Editing a two-helix binder against ribosomal protein uS9

The target is uS9, a protein of the small ribosomal subunit; the chain used here may be only one domain of it. The binder is a 63-residue minibinder built mainly from two helices. Every structure and every binding outcome below was computed; nothing was measured in a lab.

Target sequence: MKEVIDTVGRRKTSVARVFMSPGKGKIVVNKLPVEEYFKDEFKRSQALKPLAVAEKQNDFDITINVKGGGLTGQSGAVSLAIARALVEFDESIRAALRPDRLLTRDPRMVERKKYGKKKARKSFQFSKR

Starting binder sequence: EDDLEFLIRFINMLLEEFEEFIGEGPDEEEQAEILEVLMEFIEEEVERYRRRLRRRERERRRR

Here is the predicted structure of the unmutated complex.
């Protein structure tokens, strides 16, 4: 396996690609320091939460390329991508991330999807037959 | 060869995200947005791959 781990995460229409390698905790988002890209402390905390939960904040250098949606969705996409990278690095980290559901996009989406989208008045704008 | 496998692996990761997104039942605007986003990622990675090939060709000529 190469020294660089390459993962992807998605939240709504936001997609993040993470390149993670052993390092000293340098995190860059779209060629900016993470503090400059995610200026809102809350969104930055959400994006980096898997590192905090796994206690790996200073173990890796991470380069992030994120596109689409708004900063809230992007922070979720980044979080998922980092969580996946950590598990690829060390599978035992999966157990640490599971209680906070950092490897799951959003378990509540199933209920909303069935309720909100299924009964649309324009739901059959096409014929599959 | 090694670079091509990296490109293909990345594209497959994006295709998996696309399939999951479609399964969530997005409307037409959401579908267009995600396709544009994924295409941007693919275009960037393809260009990165092309640059690596051109760099190797220049290095061969110097030898």
């Amino acid at each position: 396996m190469k020294e660089v781990i390459d993962t992807v995460g998605r939240r709504k229409t936001s997609v993040a690609r993470v390149f993670m390698s052993p390092g000293k905790g340098k995190i860059v988002v779209n060629k900016l320091p993470v503090e400059e890209y995610f200026k809102d402390e809350f969104k930055r905390s959400q994006a980096l939460k898997p590192l905090a939960v796994a206690e790996k904040q200073n173990d890796f250098d991470i380069t992030i390329n994120v596109k689409g949606g708004g900063l809230t969705g992007q922070s979720g996409a980044v979080s998922l991508a980092i969580a996946r990278a950590l598990v690829e690095f060390d599978e035992s980290i999966r157990a640490a991330l599971r209680p906070d559901r950092l490897l799951t996009r959003d378990p509540r989406m199933v209920e909303r999807k069935k309720y909100g989208k299924k009964k649309a008045r324009k739901s059959f704008q096409f014929s599959k037959r | 060869e090694d670079d091509l496998e990296f490109l293909i692996r990345f594209i497959n990761m994006l295709l998996e995200e696309f399939e999951e997104f479609i399964g969530e039942g997005p409307d037409e605007e959401e579908q267009a947005e995600i396709l544009e986003v994924l295409m941007e990622f693919i275009e960037e990675e393809v260009e990165r791959y092309r640059r690596r090939l051109r760099r190797r060709e220049r290095e061969r000529r110097r030898r």

The site is mostly strand surface, with nearby loops and one helix residue. Target Val8, Val15 and the carbon-rich part of Lys67 offer greasy contact. Around them sit many positive charges: target Arg10, Arg17, Arg84 and Arg105. Target Asp6 is a rare acidic spot at one edge, and target Thr13 and Gly69 lie in loops.

In the starting model, the binder's first helix places Phe10, Met13 and Leu14 around target Val8, while Glu17 and Glu24 pair with target arginines. The second helix sets Val37, Leu38 and Phe41 over target Val15 and its neighbours, with Glu44 facing target Lys67 and Glu45 facing target Arg17. Each step below applies its edits to the best design so far.

1. The edit was phenylalanine 21 to threonine, on the binder's first helix. The modelled interaction got weaker, so the starting design stayed in place. Phe21 had lain against target Arg10, Lys12 and Thr13; Thr21 kept only Arg10. The smaller side chain covers less of the target, which may account for the drop.

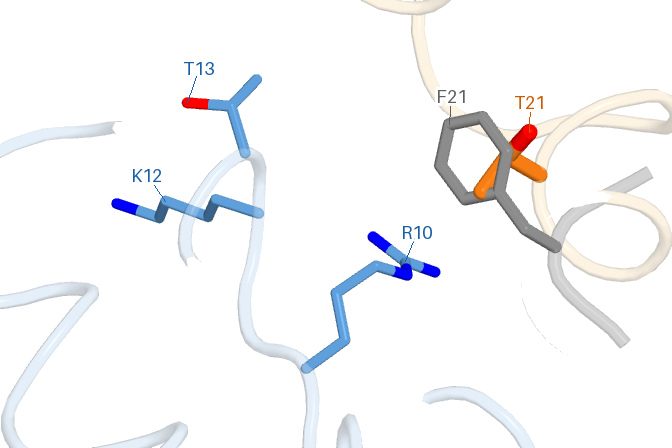
Phenylalanine 21 to threonine, with the old side chain in gray, the new one in orange, and target Arg10, Lys12 and Thr13 in blue. Throughout, dashed lines are the polar contacts of just the one model drawn; the text goes by what most predictions agree on, which may be fewer bonds.

2. Four edits came together: phenylalanine 10 to tryptophan, aspartate 27 to glutamine, isoleucine 34 to threonine and arginine 48 to tryptophan. The modelled interaction got much weaker, and the best design so far was kept. Phe10 had rested on target Val8 and Arg17, and Ile34 on target Thr13. Arg48 sat near target Arg17, a like charge, and Asp27 had no steady contact. The prediction no longer settled on a trustworthy placement, so the new contacts can't be read. Swapping greasy Ile34 for a more polar residue may have hurt, but the four edits can't be separated.

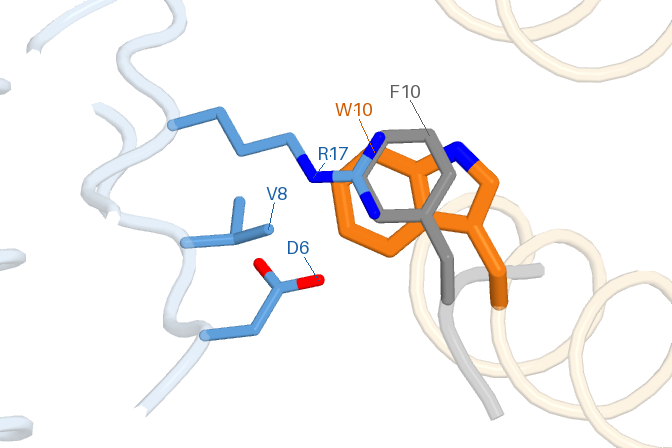
Phenylalanine 10 to tryptophan, near target Asp6, Val8 and Arg17.

3. Valine 37 to leucine was paired with glutamate 45 to asparagine, both on the second helix. The result was a much weaker modelled interaction, and neither edit was carried forward. Val37 had nestled against target Val15 and Lys67, while Glu45 formed a salt bridge with target Arg17. The binder's position became unreliable in the model. Asparagine has no charge to offer Arg17, a plausible part of the loss, though the leucine may share the blame.

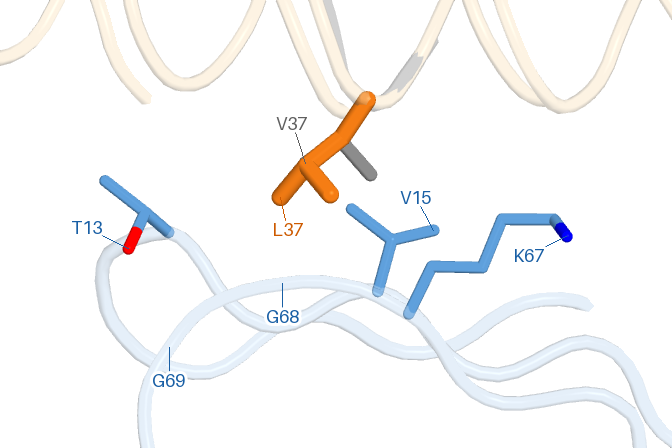
Valine 37 to leucine, laid onto the earlier design's pose, with target Val15 and Lys67 among the residues drawn.

4. Next came glutamate 20 to tyrosine with phenylalanine 41 to lysine. The modelled interaction got much weaker, leaving the best design so far unchanged. Glu20 had only marginal contact with target Arg10 and Arg105. Phe41 did far more, covering target Val15, Arg17, Asn65 and Lys67. Again no dependable placement came out. A lysine at 41 would bring positive charge towards Arg17 and Lys67, which probably repels, but the tyrosine was not tested apart from it.

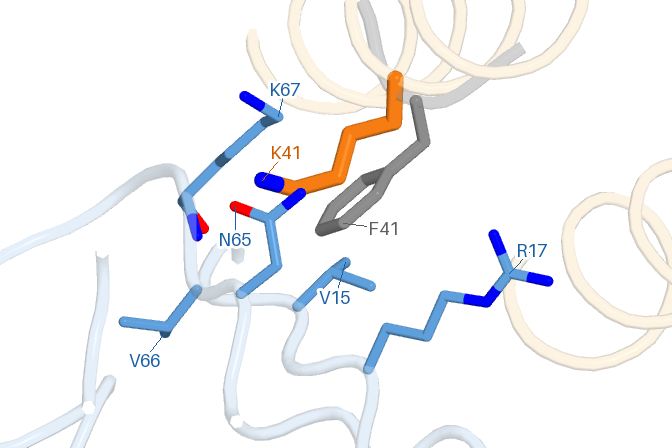
Phenylalanine 41 to lysine, laid onto the earlier design's pose, near target Val15, Arg17, Asn65 and Lys67.

5. This step changed methionine 13 to asparagine, phenylalanine 21 to alanine, phenylalanine 41 to glutamine and glutamate 44 to tryptophan. It made the modelled interaction much weaker and was dropped. Met13 had touched target Asp6 and Val8, and Phe21 and Phe41 had the contacts already described. Glu44 had a hydrogen bond to target Asn65 and a salt bridge with target Lys67. With the placement uncertain, only the old contacts are readable. Polar side chains replaced greasy ones at 13 and 41, and the charge at 44 vanished; any of these could have contributed.

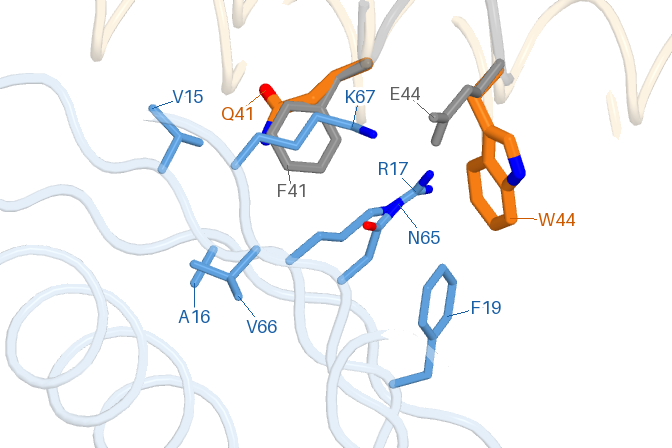
Phenylalanine 41 to glutamine and glutamate 44 to tryptophan, laid onto the earlier design's pose, with target Val15, Arg17, Asn65 and Lys67 among the residues drawn.

6. Leucine 14 to phenylalanine, glutamate 17 to proline, glutamate 20 to tyrosine and phenylalanine 21 to leucine were made together on the first helix. The modelled interaction got much weaker, so all four were set aside. Leu14 had sat on target Val8. Glu17 was a hub, bridging target Arg10, Arg84 and Arg105 while also lying against Val8 and Arg10. The model gave no placement worth trusting. Proline removes Glu17's negative charge and fits poorly inside a helix, a likely but unisolated cause.

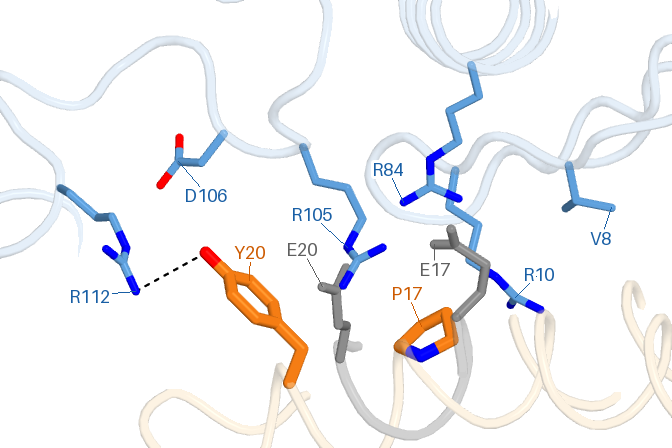
Glutamate 17 to proline and glutamate 20 to tyrosine, with target Val8, Arg10, Arg84 and Arg105 among the residues drawn.

7. A single edit, glutamate 24 to aspartate, left the modelled interaction weaker, and the glutamate was retained. Both residues are negative, and both formed a salt bridge with target Arg10. The listed contact therefore doesn't explain the drop. Aspartate's shorter side chain may make that pairing less comfortable.

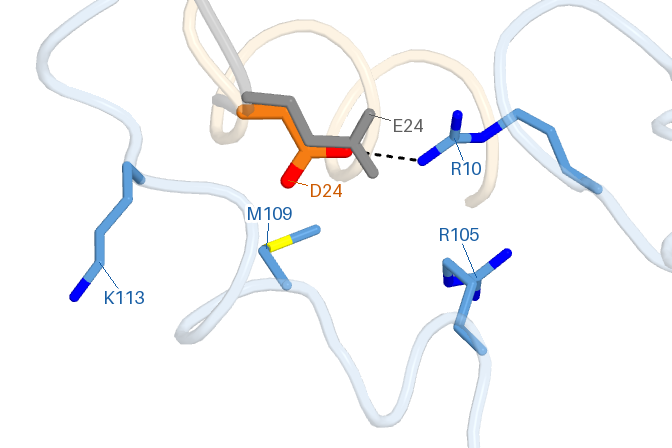
Glutamate 24 to aspartate, near target Arg10 and Arg105.

8. Glutamate 20 to glutamine was combined with glutamate 30 to leucine. The modelled interaction got much weaker, and the best design so far stood. Glu20 had made slight contact with target Arg10 and Arg105, and Glu30 with target Thr13. Such small contacts don't explain so large a fall, and the lack of a reliable placement hides what replaced them.

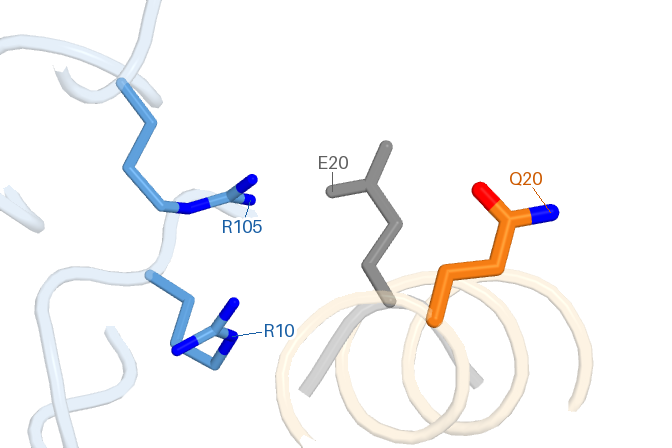
Glutamate 20 to glutamine, laid onto the earlier design's pose, near target Arg10 and Arg105.

9. The edits were aspartate 2 to tryptophan, phenylalanine 10 to serine, methionine 13 to serine and glutamate 33 to aspartate. Together they made the modelled interaction much weaker and went no further. Asp2 had no steady contact. Phe10 and Met13 had covered target Val8, with Phe10 also on Arg17 and Met13 on Asp6. Glu33 had hydrogen bonds to target Thr13 and to the backbone of target Gly69. No firm placement emerged. Two small, polar serines would leave the greasy Val8 poorly covered, which fits the result without proving it.

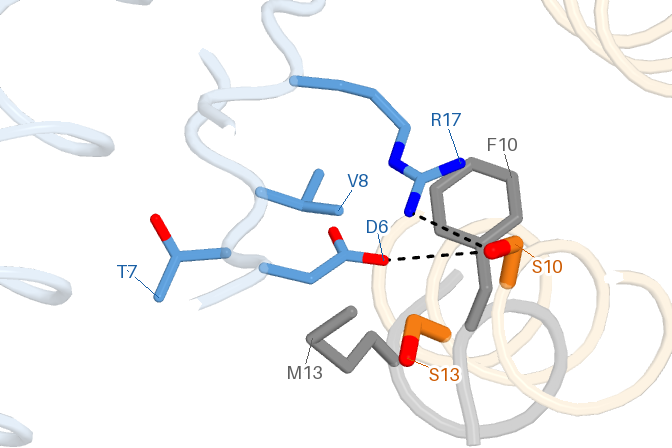
Phenylalanine 10 to serine and methionine 13 to serine, near target Asp6, Val8 and Arg17.

10. Phenylalanine 6 to arginine was tried alone, near the start of the first helix. The modelled interaction got stronger, and Arg6 became part of the best design so far. Phe6 had lain against target Asp6; Arg6 made no steady contact with the target. The contacts don't explain the gain, but a greasy ring beside a charged aspartate was a poor match, so losing it may have cost little.

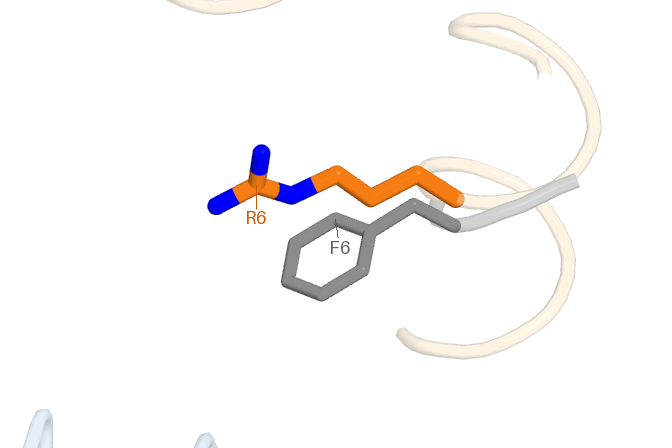
Phenylalanine 6 to arginine, with the old binder laid onto the new pose and no target residue close enough to be drawn.

11. Glutamate 20 to alanine, phenylalanine 21 to alanine, proline 26 to alanine and arginine 63 to glutamine were added to that design. The modelled interaction got stronger again, and all four were carried forward. Glu20 had by now a salt bridge with target Arg105; Ala20 still touched that residue without the charge pair. Ala21 kept only a trace of contact with target Arg10, losing Lys12 and Thr13. Positions 26 and 63 had no steady contact before or after. Glu17 gained a hydrogen bond from its backbone to Arg10, while Glu33 lost its bond to the backbone of Gly69. That new bond may help, but the contacts as a whole don't explain the gain or say which edit mattered.

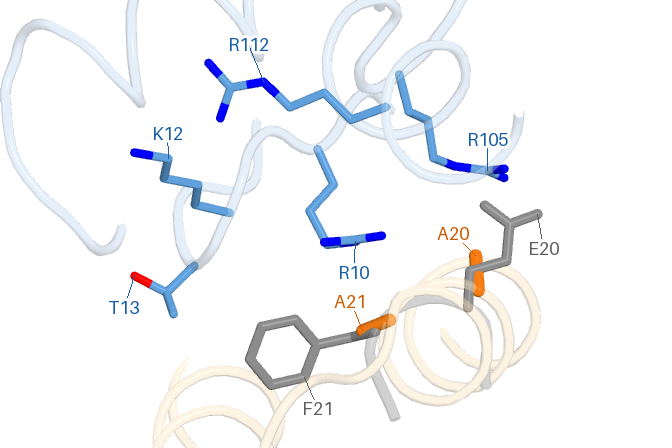
Glutamate 20 to alanine and phenylalanine 21 to alanine, with target Arg10, Lys12, Thr13 and Arg105 among the residues drawn.

12. Phenylalanine 41 to tryptophan came with glutamate 44 to phenylalanine. The modelled interaction got weaker, so both edits were left out. Trp41 kept all of Phe41's contacts and added target Ala16. Phe44, however, had no steady contact, where Glu44 had bonded to target Asn65 and paired with Lys67. Elsewhere Arg9 gained a salt bridge with target Asp6, and Glu40 lost its contact with Lys67. The lost charge pairing at 44 is the likelier cause, though the tryptophan was not tested alone.

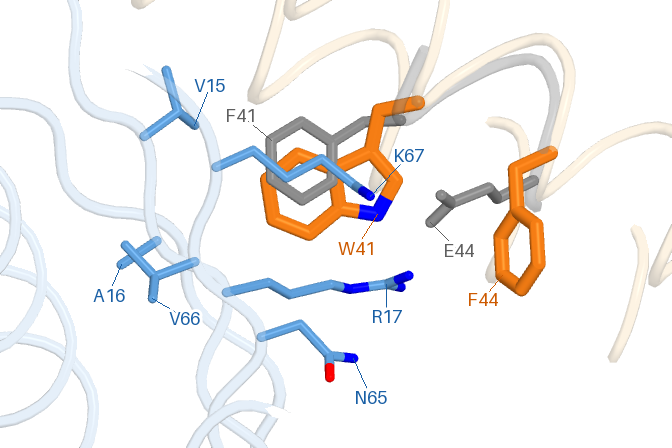
Phenylalanine 41 to tryptophan and glutamate 44 to phenylalanine, with the old binder laid onto the new pose near target Val15, Arg17, Asn65 and Lys67.

13. Methionine 13 to serine, alanine 21 to glycine, glutamate 24 to histidine and phenylalanine 41 to leucine were made at once. The modelled interaction got much weaker, and none was adopted. Before the change, Met13 touched target Val8, Ala21 grazed Arg10, Glu24 paired with Arg10, and Phe41 spanned Val15, Arg17, Asn65 and Lys67. The new placement was too uncertain to interpret. Losing Glu24's negative charge and Phe41's broad ring are both reasonable suspects.

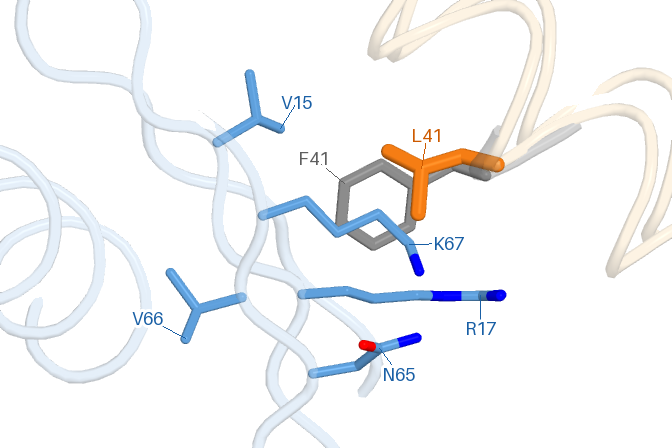
Phenylalanine 41 to leucine, laid onto the earlier design's pose, near target Val15, Arg17, Asn65 and Lys67.

14. Arginine 56 to lysine, far along the second helix, left the modelled interaction about the same, and the arginine was kept. Neither residue had a steady contact with the target. Since the edit also preserves the positive charge, the flat result is unsurprising.

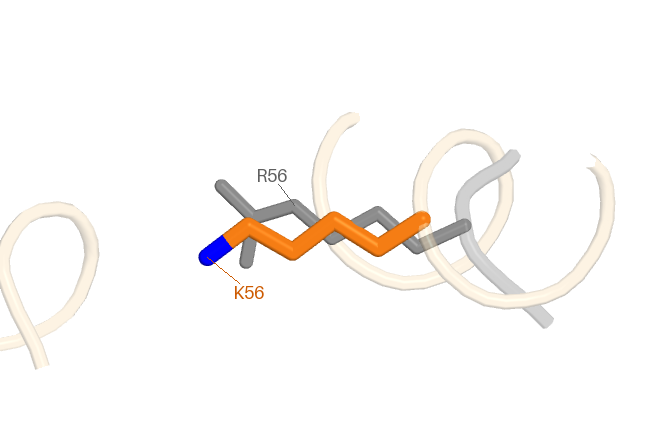
Arginine 56 to lysine, with the old binder laid onto the new pose and no target residue close enough to be drawn.

15. Alanine 20 went back to glutamate, alongside phenylalanine 41 to methionine. The modelled interaction got weaker, and the best design so far was unchanged. Glu20 regained a salt bridge with target Arg105. Met41 held target Val15 and Lys67 and reached Ala16, but lost Arg17 and Asn65. The narrower coverage at 41 may outweigh the added charge pair, though the edits were not separated.

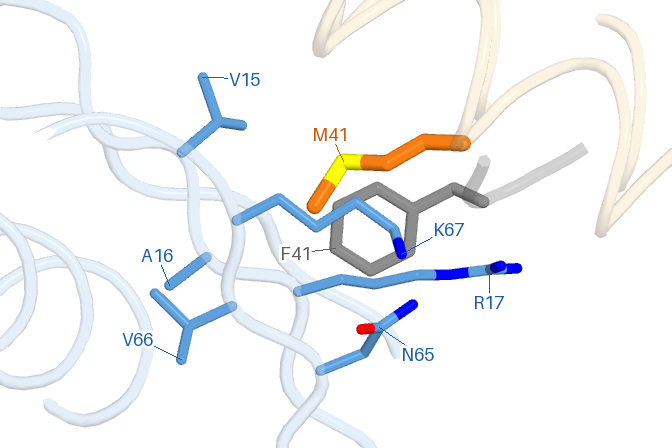
Phenylalanine 41 to methionine, near target Val15, Ala16, Arg17, Asn65 and Lys67.

16. Leucine 7 to phenylalanine and arginine 48 to aspartate were tested together. The modelled interaction got stronger, and both joined the best design so far. Position 7 had no steady target contact with either residue. Arg48 had sat close to target Arg17, and Asp48 made no steady contact. Meanwhile Arg9 gained a salt bridge with target Asp6 and a hydrogen bond to its backbone. Removing a positive charge near Arg17 plausibly helped, but Phe7's share is unknown.

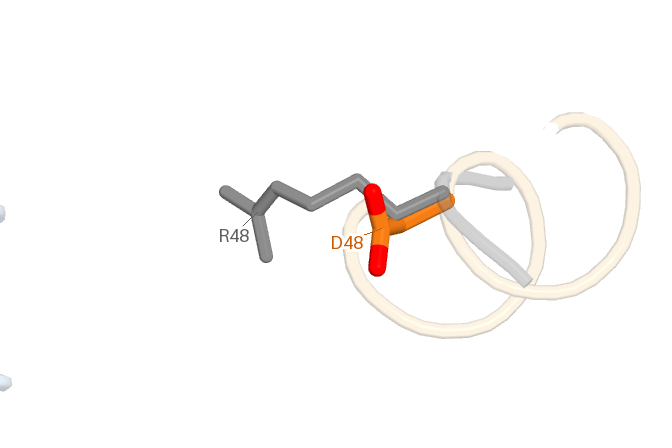
Arginine 48 to aspartate, with the old binder laid onto the new pose and no target residue close enough to be drawn.

17. Glycine 23 to glutamate was joined by another try at phenylalanine 41 to methionine. The modelled interaction got weaker, and both were rejected. Position 23 had no steady contact before or after. Phe41 had been covering target Val15, Ala16, Arg17, Asn65 and Lys67; Met41 again lost Arg17 and Asn65. Arg9 gained a salt bridge with target Glu88. The reduced coverage at 41 is the clearest candidate, with some doubt left by Glu23.

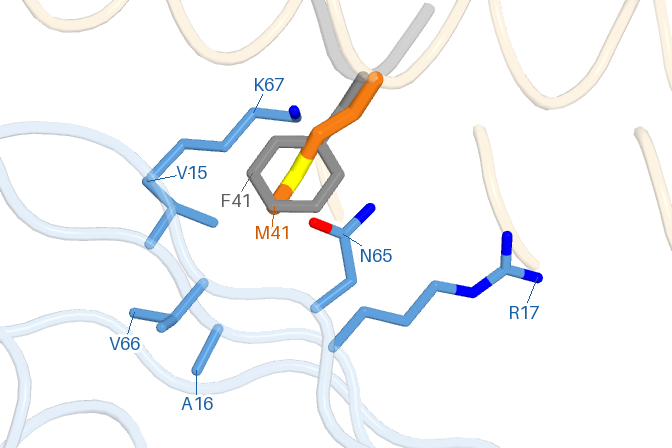
Phenylalanine 41 to methionine, near target Val15, Ala16, Arg17, Asn65 and Lys67.

18. Glutamate 47 to proline, a lone edit within the second helix, made the modelled interaction weaker and was not kept. Neither residue had a steady target contact. Arg9 even gained a salt bridge with target Glu88, and Ile22 came to rest on target Phe124. The contacts don't account for the loss; proline's poor fit inside a helix may.

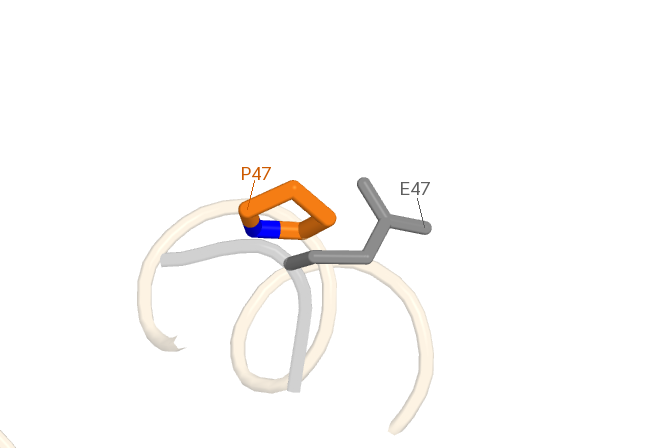
Glutamate 47 to proline, with the old binder laid onto the new pose and no target residue close enough to be drawn.

19. The edits were methionine 13 to phenylalanine, glutamate 17 to aspartate, glutamate 19 to lysine and glutamate 45 to methionine. The modelled interaction got much weaker, and all four were discarded. Phe13 kept target Val8 and added Arg84 but lost Asp6. Asp17 still paired with Arg10 and Arg105, but lost its salt bridge with Arg84 and its backbone hydrogen bond to Arg10. Position 19 had no steady contact either way, and Met45 gave up the salt bridge with Arg17. Around them, Leu14 gained Val15, Glu24 switched its salt bridge from Arg10 to Arg105, and Ala20 and Leu38 lost their contacts with Arg105 and Val15. Weaker charge pairing is a sensible reading, without a verdict on any one edit.

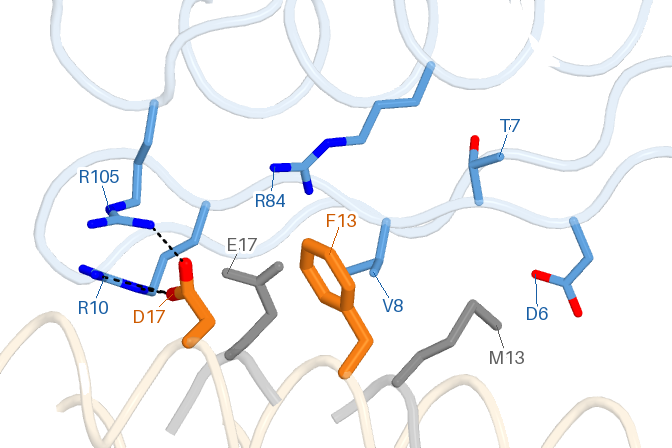
Methionine 13 to phenylalanine and glutamate 17 to aspartate, with target Asp6, Val8, Arg10, Arg84 and Arg105 among the residues drawn.

The overall best is the design from step 16, with a much stronger modelled interaction than the start. It carries Arg6, Phe7, Ala20, Ala21, Ala26, Asp48 and Gln63.

Final binder sequence: EDDLERFIRFINMLLEEFEAAIGEGADEEEQAEILEVLMEFIEEEVEDYRRRLRRRERERRRQ

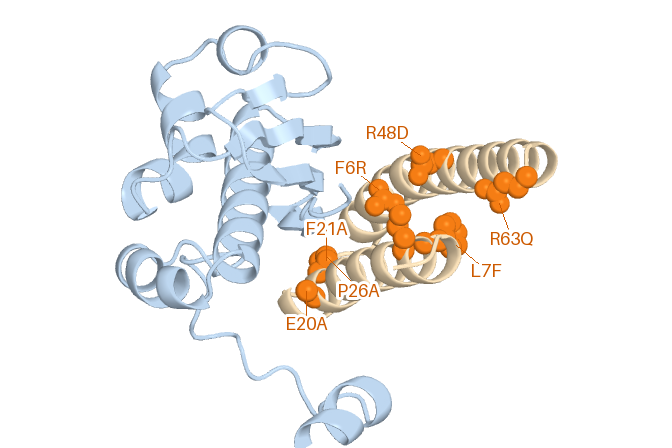
The whole final complex, with the target in pale blue, the binder in pale orange, and the side chains that differ from the start as orange spheres.

What the predictions favor is a greasy core framed by negative charge. On the first helix, Phe10, Met13 and Leu14 cover target Val8, and every group that altered one of them came out much weaker. On the second, Val37 and Leu38 meet target Val15, while Ile34 sits on Thr13. Phe41 is the broadest contact: lysine, glutamine, leucine, methionine and tryptophan there all appeared in weaker designs, though always with other edits.

The target's arginines and lysine call for acids: Glu17 for Arg10, Arg84 and Arg105, Glu24 for Arg10, Glu44 for Lys67, and Glu45 for Arg17. Length seems to matter at 24, where aspartate alone was weaker. Glu33 suits Thr13, and Arg9 is the useful exception to the acidic pattern because it can meet target Asp6.

Some positions need less. Arginine was better than phenylalanine at 6 when tested alone. Small alanines at 20 and 21 were accepted as part of a stronger group, although threonine at 21 alone was weaker in the starting design. Aspartate at 48 also came with a gain, shared with Phe7. The predictions advise against adding positive charge near target Arg17, polar replacements in the greasy core, loss of the pairing acids, and proline within the helices.